# Fitting a minibinder to a YjgF-like protein

How does a small helical protein hold on to a surface where greasy side chains sit among charges of both signs? Covering the hydrocarbon is useful, but nearby charges need either a partner or access to water. That was the problem posed by this site on a YjgF-like protein from Aspergillus.

The target sequence was: MPRATRTPVRAQNAPTPAPFLSQAIVVGDLIFCSGQLGVNPTTNQMVEGSIKERTKQIMLNLSAVLEAGGSSLRDAVKMNIYLANMDDFGAVNEVYDSFFEGARPARTCVAVKTLPKGSDVEIECIGAVTGVPKGASRL

Our starting point was a 77-residue minibinder: MSEEEKKEVEEYFKGFSEEDFKKLVEIVKNEPDDEKAIEKLKEALREILKDKDFDEQLIRFKARQKLRVLREFLASQ

Folding the sequences together gives this model.
Amino acid sequence: MPRATRTPVRAQNAPTPAPFLSQAIVVGDLIFCSGQLGVNPTTNQMVEGSIKERTKQIMLNLSAVLEAGGSSLRDAVKMNIYLANMDDFGAVNEVYDSFFEGARPARTCVAVKTLPKGSDVEIECIGAVTGVPKGASRL
Amino acid sequence: MSEEEKKEVEEYFKGFSEEDFKKLVEIVKNEPDDEKAIEKLKEALREILKDKDFDEQLIRFKARQKLRVLREFLASQ
Repeated sequence: MPRATRTPVRAQNAPTPAPFLSQAIVVGDLIFCSGQLGVNPTTNQMVEGSIKERTKQIMLNLSAVLEAGGSSLRDAVKMNIYLANMDDFGAVNEVYDSFFEGARPARTCVAVKTLPKGSDVEIECIGAVTGVPKGASRL
Repeated sequence: MSEEEKKEVEEYFKGFSEEDFKKLVEIVKNEPDDEKAIEKLKEALREILKDKDFDEQLIRFKARQKLRVLREFLASQ
């Protein structure tokens, strides 16, 4: 079997990735996204306000990355949510759920000791690259 | 369009009346410019979803996702 091709993804409308990672990697019909923080891609600054504002920005950033790889939030299969404090579970869920229609992806949510940049939330995901109008263009 | 893809579109628009779905289709059908279509879809969605989606970023996200699905739907006709 030939070695599977791994294709880095760079979305215009998501924060610039650190030099030591890709925003996502596509392999086969799956896309694996790096975790996102609530950073505004235009200002490159963490959005202010409550965790709800950061969650909203995270979901928009993941949407941009997934779409750049031929996927979408509609095609998400697994979401991992990392919280600095589990007391924020309700607020995060409220915003998170507003980004989905129909069946929701599989999910894990855990509390962690610290997150990059002192953030209170980070989300990563895996998506399906299926029936995509750009299927051929991924090559 | 495969039967599987048709079912996914139906599920994605589940909860919209046939009349509301037709409104969205007509907007997308008659507006080839994506940014203009998004703005028109935002206005339509605000009317349809009135109590819960007043956040500009969220309604724009929803409009853009509906646009993508509807352009695929129309291309398959």

Every structure and every verdict on binding here came from computation, with no experiment behind it.

## Helix 4 and the loop before it

At the outset, the binder's helix 4 supplied most of the contacts. Step one, F61Q with V69N, was predicted to be strongly deleterious. The binder's Phe61 had rested against the target's Leu60, Leu73 and Phe99, and its Val69 against the target's Arg74. With polar amides at both positions, no reliable binding mode emerged. Losing the ring from that hydrophobic patch was a plausible cause, although the mutations were never separated.

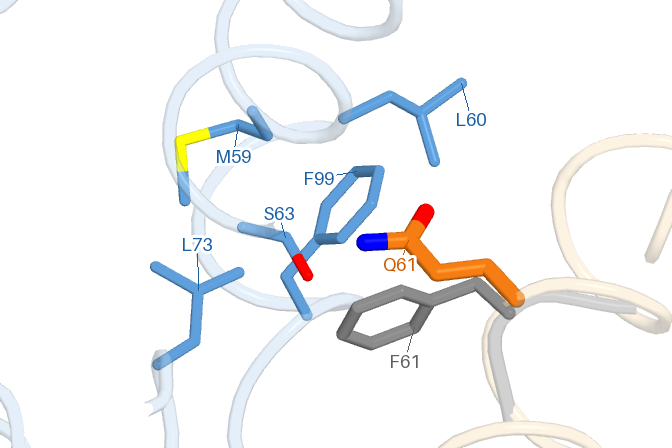
F61Q, overlaid on the earlier pose near target Leu60, Leu73 and Phe99, with the old side chain gray, the new one orange and target residues blue. Only one of the repeated predictions is pictured each time, with dashes for its possible hydrogen bonds; a bond that most other predictions lack is treated as absent in the text.

Next came L58I and K66W, predicted to be neutral together. The branched Ile58 kept contact with the target's Phe99 while exchanging Ser98 for Lys56. Trp66 lay against the target's Glu101, where lysine had formed a salt bridge. We still had our original design.

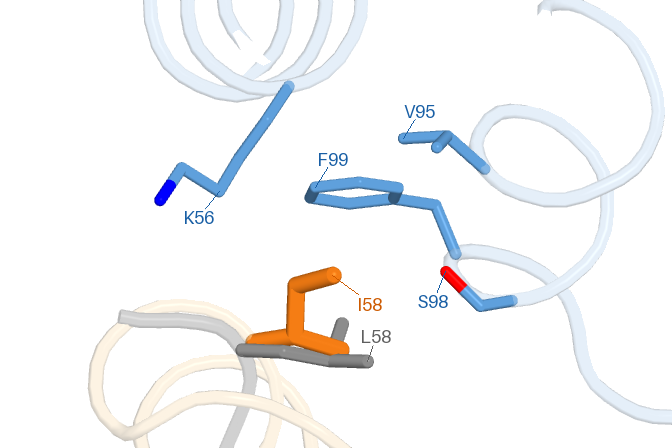
L58I beside target Lys56, Ser98 and Phe99.

D55P with E72M was far inferior by the score. In the loop, the binder's Asp55 had paired with the target's Lys56, whereas Glu72 had only grazed the target's Arg74. The variant could not be placed with confidence. Proline removes the charge and restricts the backbone, and either effect may have mattered.

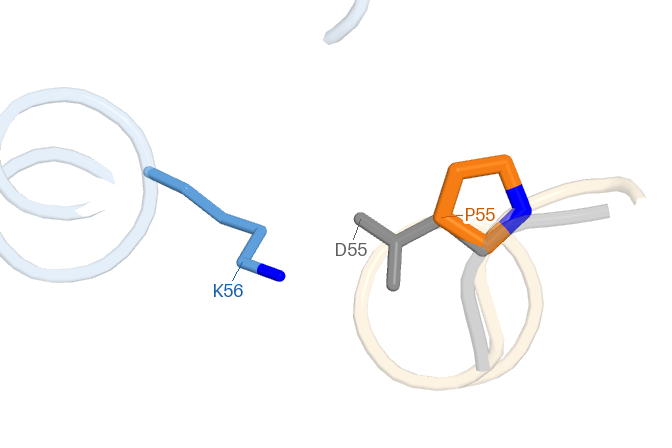
D55P, overlaid on the earlier pose beside target Lys56.

Step four, R64E and Q65Y, was computed to be unfavorable. Reversing the charge at binder position 64 erased its salt bridge to the target's Glu67. Tyr65 preserved glutamine's hydrogen bond to that glutamate and reached the target's Ser72, Leu73 and Arg74, but the binder's Phe61, Arg68 and Val69 each lost some packing. Perhaps the larger ring was accommodated at its neighbors' expense.

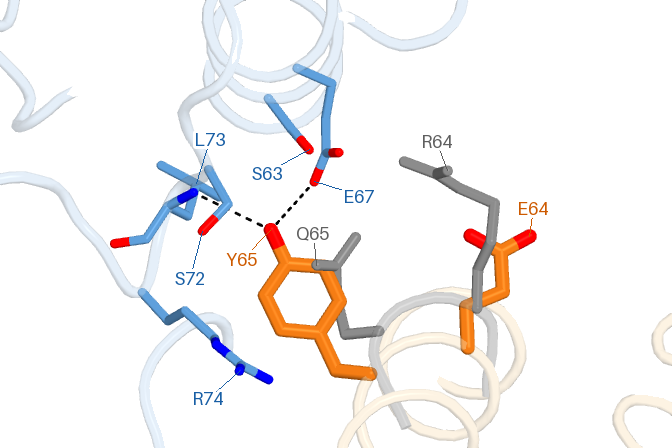
Q65Y and R64E near target Glu67, Ser72, Leu73 and Arg74.

L58I returned in step five, now with Q65M, and the pair was predicted to be beneficial. Ile58 again lay against the target's Lys56 and Phe99. Met65 gave up the hydrogen bond to the target's Glu67 and only brushed the surface, while the binder's Phe54 gained contact with the target's Ser98. A flexible side chain at 65 may have let the helix settle, though neither mutation was tested alone. This became the working design.

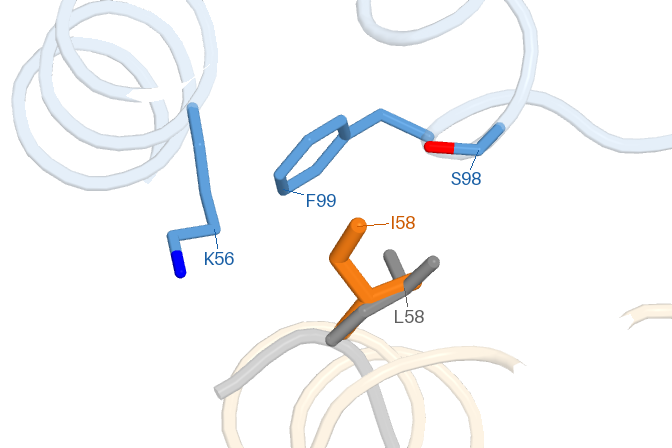
L58I among target Lys56, Ser98 and Phe99.

## Around the target's Arg74 and Glu101

Step six combined F16Y and F54L, both in binder loops, and was superior by the score. Phe16 had made no lasting contact, but tyrosine's hydroxyl formed a hydrogen bond to the target's Glu101. Leu54 let go of the target's Ser98. The new bond seemed the likelier source of the gain, and both mutations were carried forward.

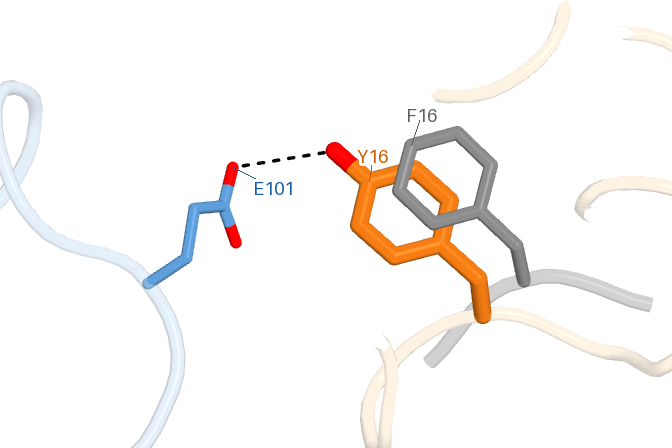
F16Y beside target Glu101.

In helix 1, E8F with E11N was computed to be unfavorable. The binder's Glu8, by now only just reaching the target's Arg74, gave way to a ring with no steady partner. Glu11 had lain against the target's Gly102 and hydrogen-bonded to the backbone of Ala103; Asn11 instead made a backbone hydrogen bond with Arg74. The binder's Tyr12 and Val69 also lost packing, suggesting a wider disturbance.

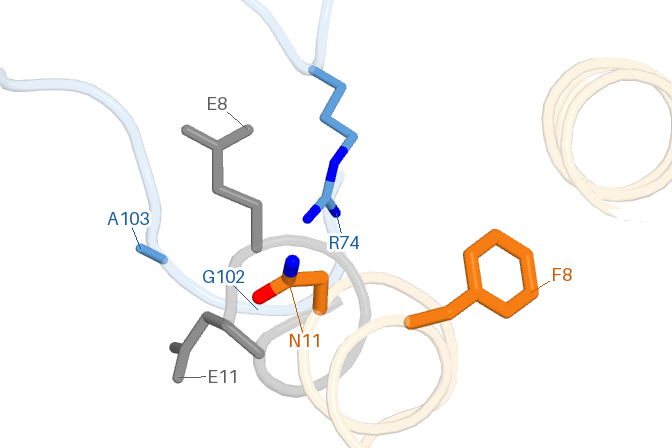
E11N and E8F near target Arg74, Gly102 and Ala103.

The combination of E8D, L54Y and I58L also came out inferior by the score. Asp8 gained a salt bridge to the target's Arg74, but Tyr54 merely skimmed its Ser98, and Leu58 held its Phe99 without reaching Lys56. That thinner packing may have outweighed the new ion pair.

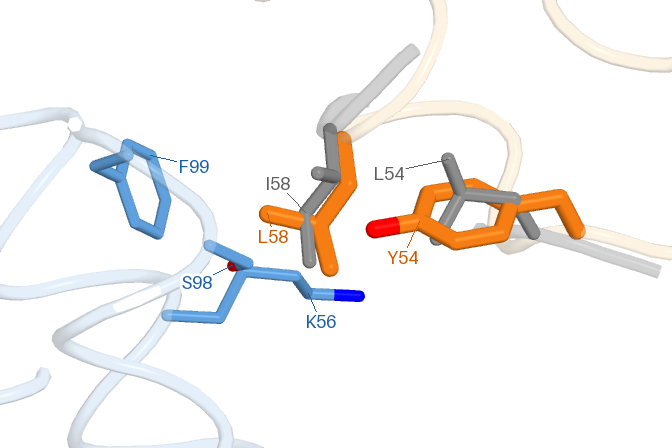
I58L and L54Y near target Lys56, Ser98 and Phe99.

For R64Q with K66I, the prediction was neutral. The binder's Arg64 had engaged the target's Ser63 and Glu67, and its Lys66 the target's Glu101. Neither replacement held on to anything, so those salt bridges appeared dispensable in this setting. The working design stood.

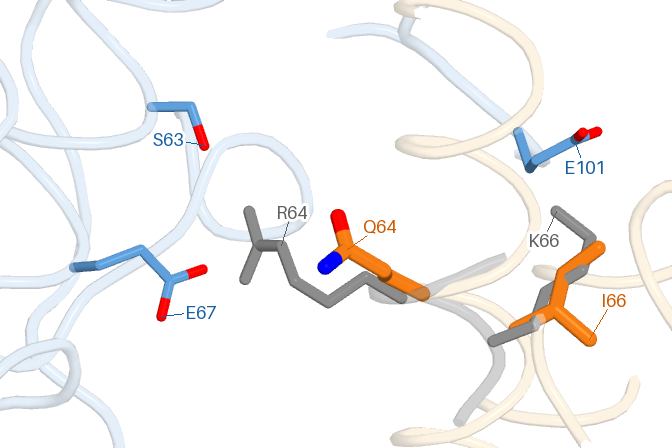
R64Q and K66I near target Ser63, Glu67 and Glu101.

Step ten brought together E8D, E11D and K66M, and was computed to be favorable. Asp8 again bridged to the target's Arg74, and Asp11 retained glutamate's contacts with Gly102 and Ala103. Met66 relinquished the target's Glu101. Elsewhere, the binder's Lys14 gained packing against the target's Gly102, and its Arg64 lost the hydrogen bond to Ser63. Shorter acids have less freedom to lose on binding, which may have helped, but the credit belonged to the set. All three entered the working design.

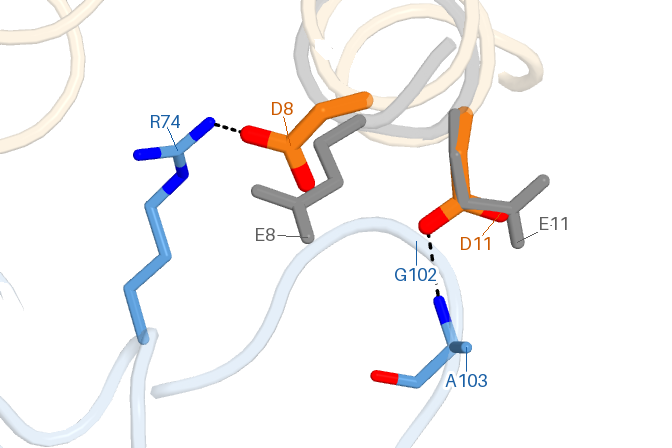
E11D and E8D near target Arg74, Gly102 and Ala103.

Y12F with K62Y was predicted to be severely deleterious. The binder's Tyr12 had sat against the target's Arg74 and Glu101, while its Lys62 bonded to the backbone of Ser98 and paired with Glu101. Without the hydroxyl and the positive charge, the model found no convincing complex. We could not tell which loss mattered more.

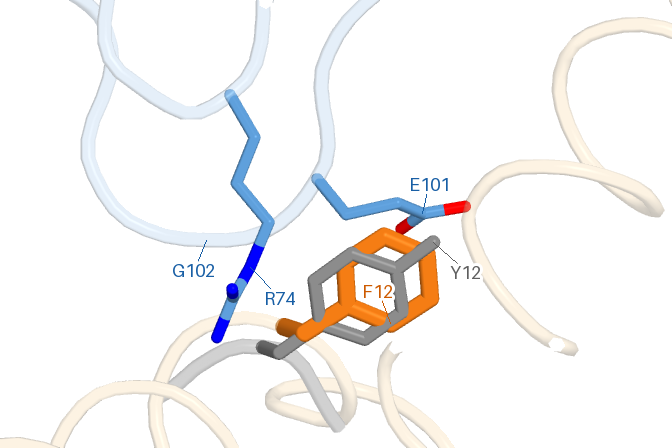
Y12F, overlaid on the earlier pose near target Arg74, Glu101 and Gly102.

## The margins and polar contacts

V9F and L70I left the score essentially unchanged and were not kept. Neither binder position, in helix 1 or helix 4, had a lasting target contact before or after, so reshaping these hydrophobic side chains apparently offered the interface little.

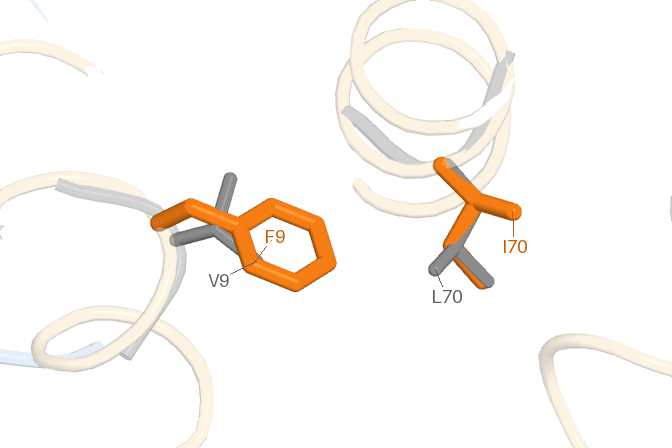
V9F and L70I, with no target residue close enough to draw.

Step thirteen, D55N with R64G, was computed to be highly unfavorable. The binder's Asp55 had paired with the target's Lys56, despite the like charge of nearby Glu53. Its Arg64 had bound the target's Glu67 and the backbone of Leu139. No trustworthy arrangement remained. Since glutamine had been tolerated at 64, suspicion fell on the lost acid, or on glycine's tendency to weaken a helix.

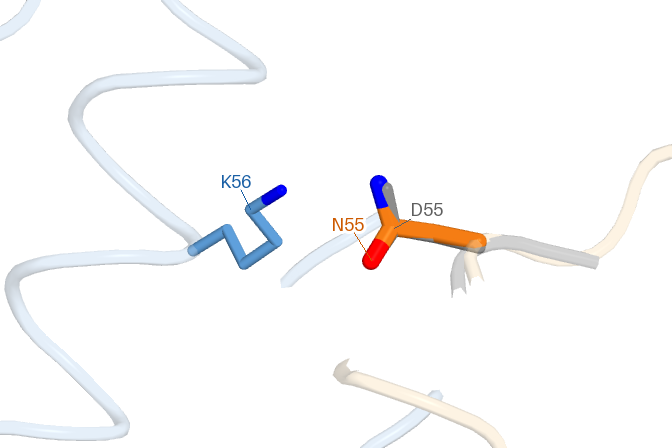
D55N, overlaid on the earlier pose beside target Lys56.

Q57H and R64L together were likewise far inferior by the score. The binder's Gln57 had hydrogen-bonded to the target's Lys56 and lain against both it and Leu60. Histidine's rigid ring may have been unable to do the same, and leucine could not supply arginine's polar bonds. The predicted placement was too uncertain to say more.

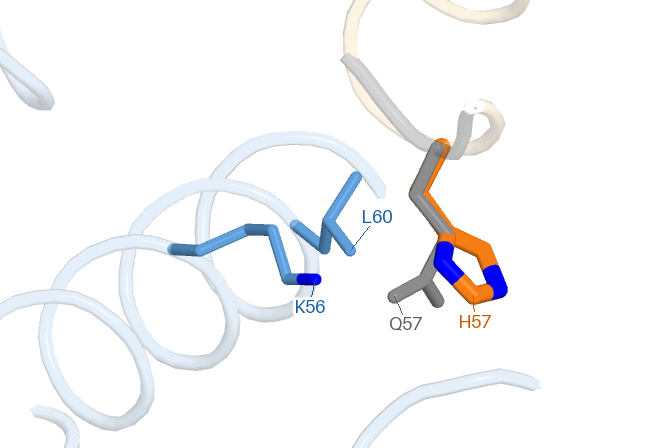
Q57H near target Lys56 and Leu60.

When V9F and L70I were retried with K7E, the trio was predicted to be neutral. Binder positions 7 and 70 stayed clear of the target, and Phe9 only grazed its Arg74. We kept the working design.

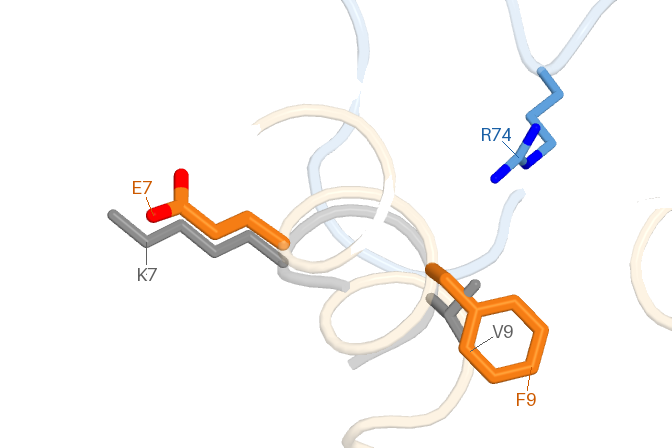
V9F and K7E near target Arg74.

Step sixteen, D11E, Y12D and D34K, was computed to be strongly unfavorable. Glu11 maintained contact with the target's Gly102 and Ala103. Asp12 gained a salt bridge to the target's Arg74 but lost the ring's packing against Glu101. In helix 3, Lys34 abandoned aspartate's contact with the target's Leu139, and the binder's Lys14 left Gly102. An added ion pair seemingly could not repay the lost packing.

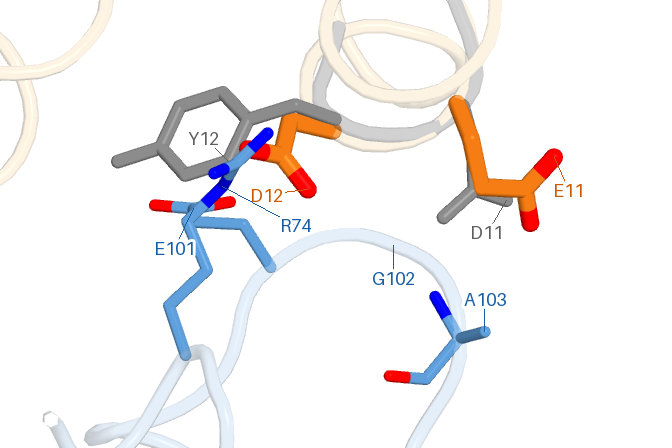
Y12D and D11E near target Arg74, Glu101, Gly102 and Ala103.

## The whole interface

The best design was the one from step ten, carrying E8D, E11D, F16Y, F54L, L58I, Q65M and K66M. It was far superior to the start by the score, with a confidently predicted interface.

Its sequence was: MSEEEKKDVEDYFKGYSEEDFKKLVEIVKNEPDDEKAIEKLKEALREILKDKDLDEQIIRFKARMMLRVLREFLASQ

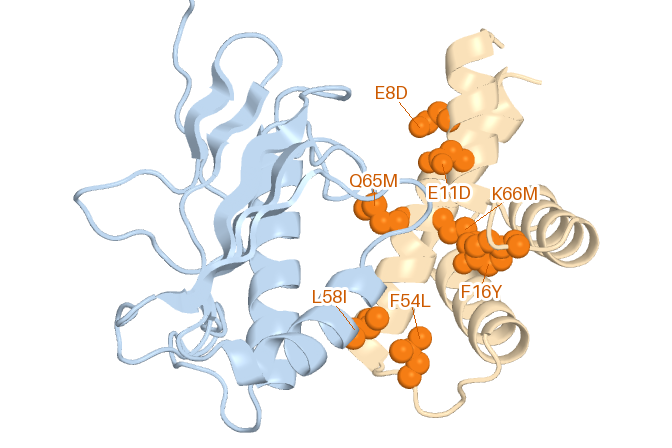
The final complex, with the target pale blue, the binder pale orange and side chains differing from the start as orange spheres.

So what did this target want? The predictions favored a hydrophobic center, with the binder's Phe61 against the target's Leu73 and Phe99, and its Ile58 against Phe99 and Lys56. That lysine was also met by an acid at binder position 55 and an amide at 57.

Around the target's Arg74, Glu101 and the adjoining loop, they favored short acids at binder positions 8 and 11, tyrosines at 12 and 16, a positive charge at 62 and a small hydrophobe at 69. The binder's Arg64 and Arg68 faced the target's Glu67 and, with Asp34 and Leu67, met its Leu139. Methionine suited binder position 65, while 66 accepted several uncharged side chains.

Because mutations always came in groups, the warnings were inferences too. The predictions argued against making the hydrophobic center polar, removing the acid at 55, placing an acid opposite the target's Glu67, or giving up established packing for an extra salt bridge.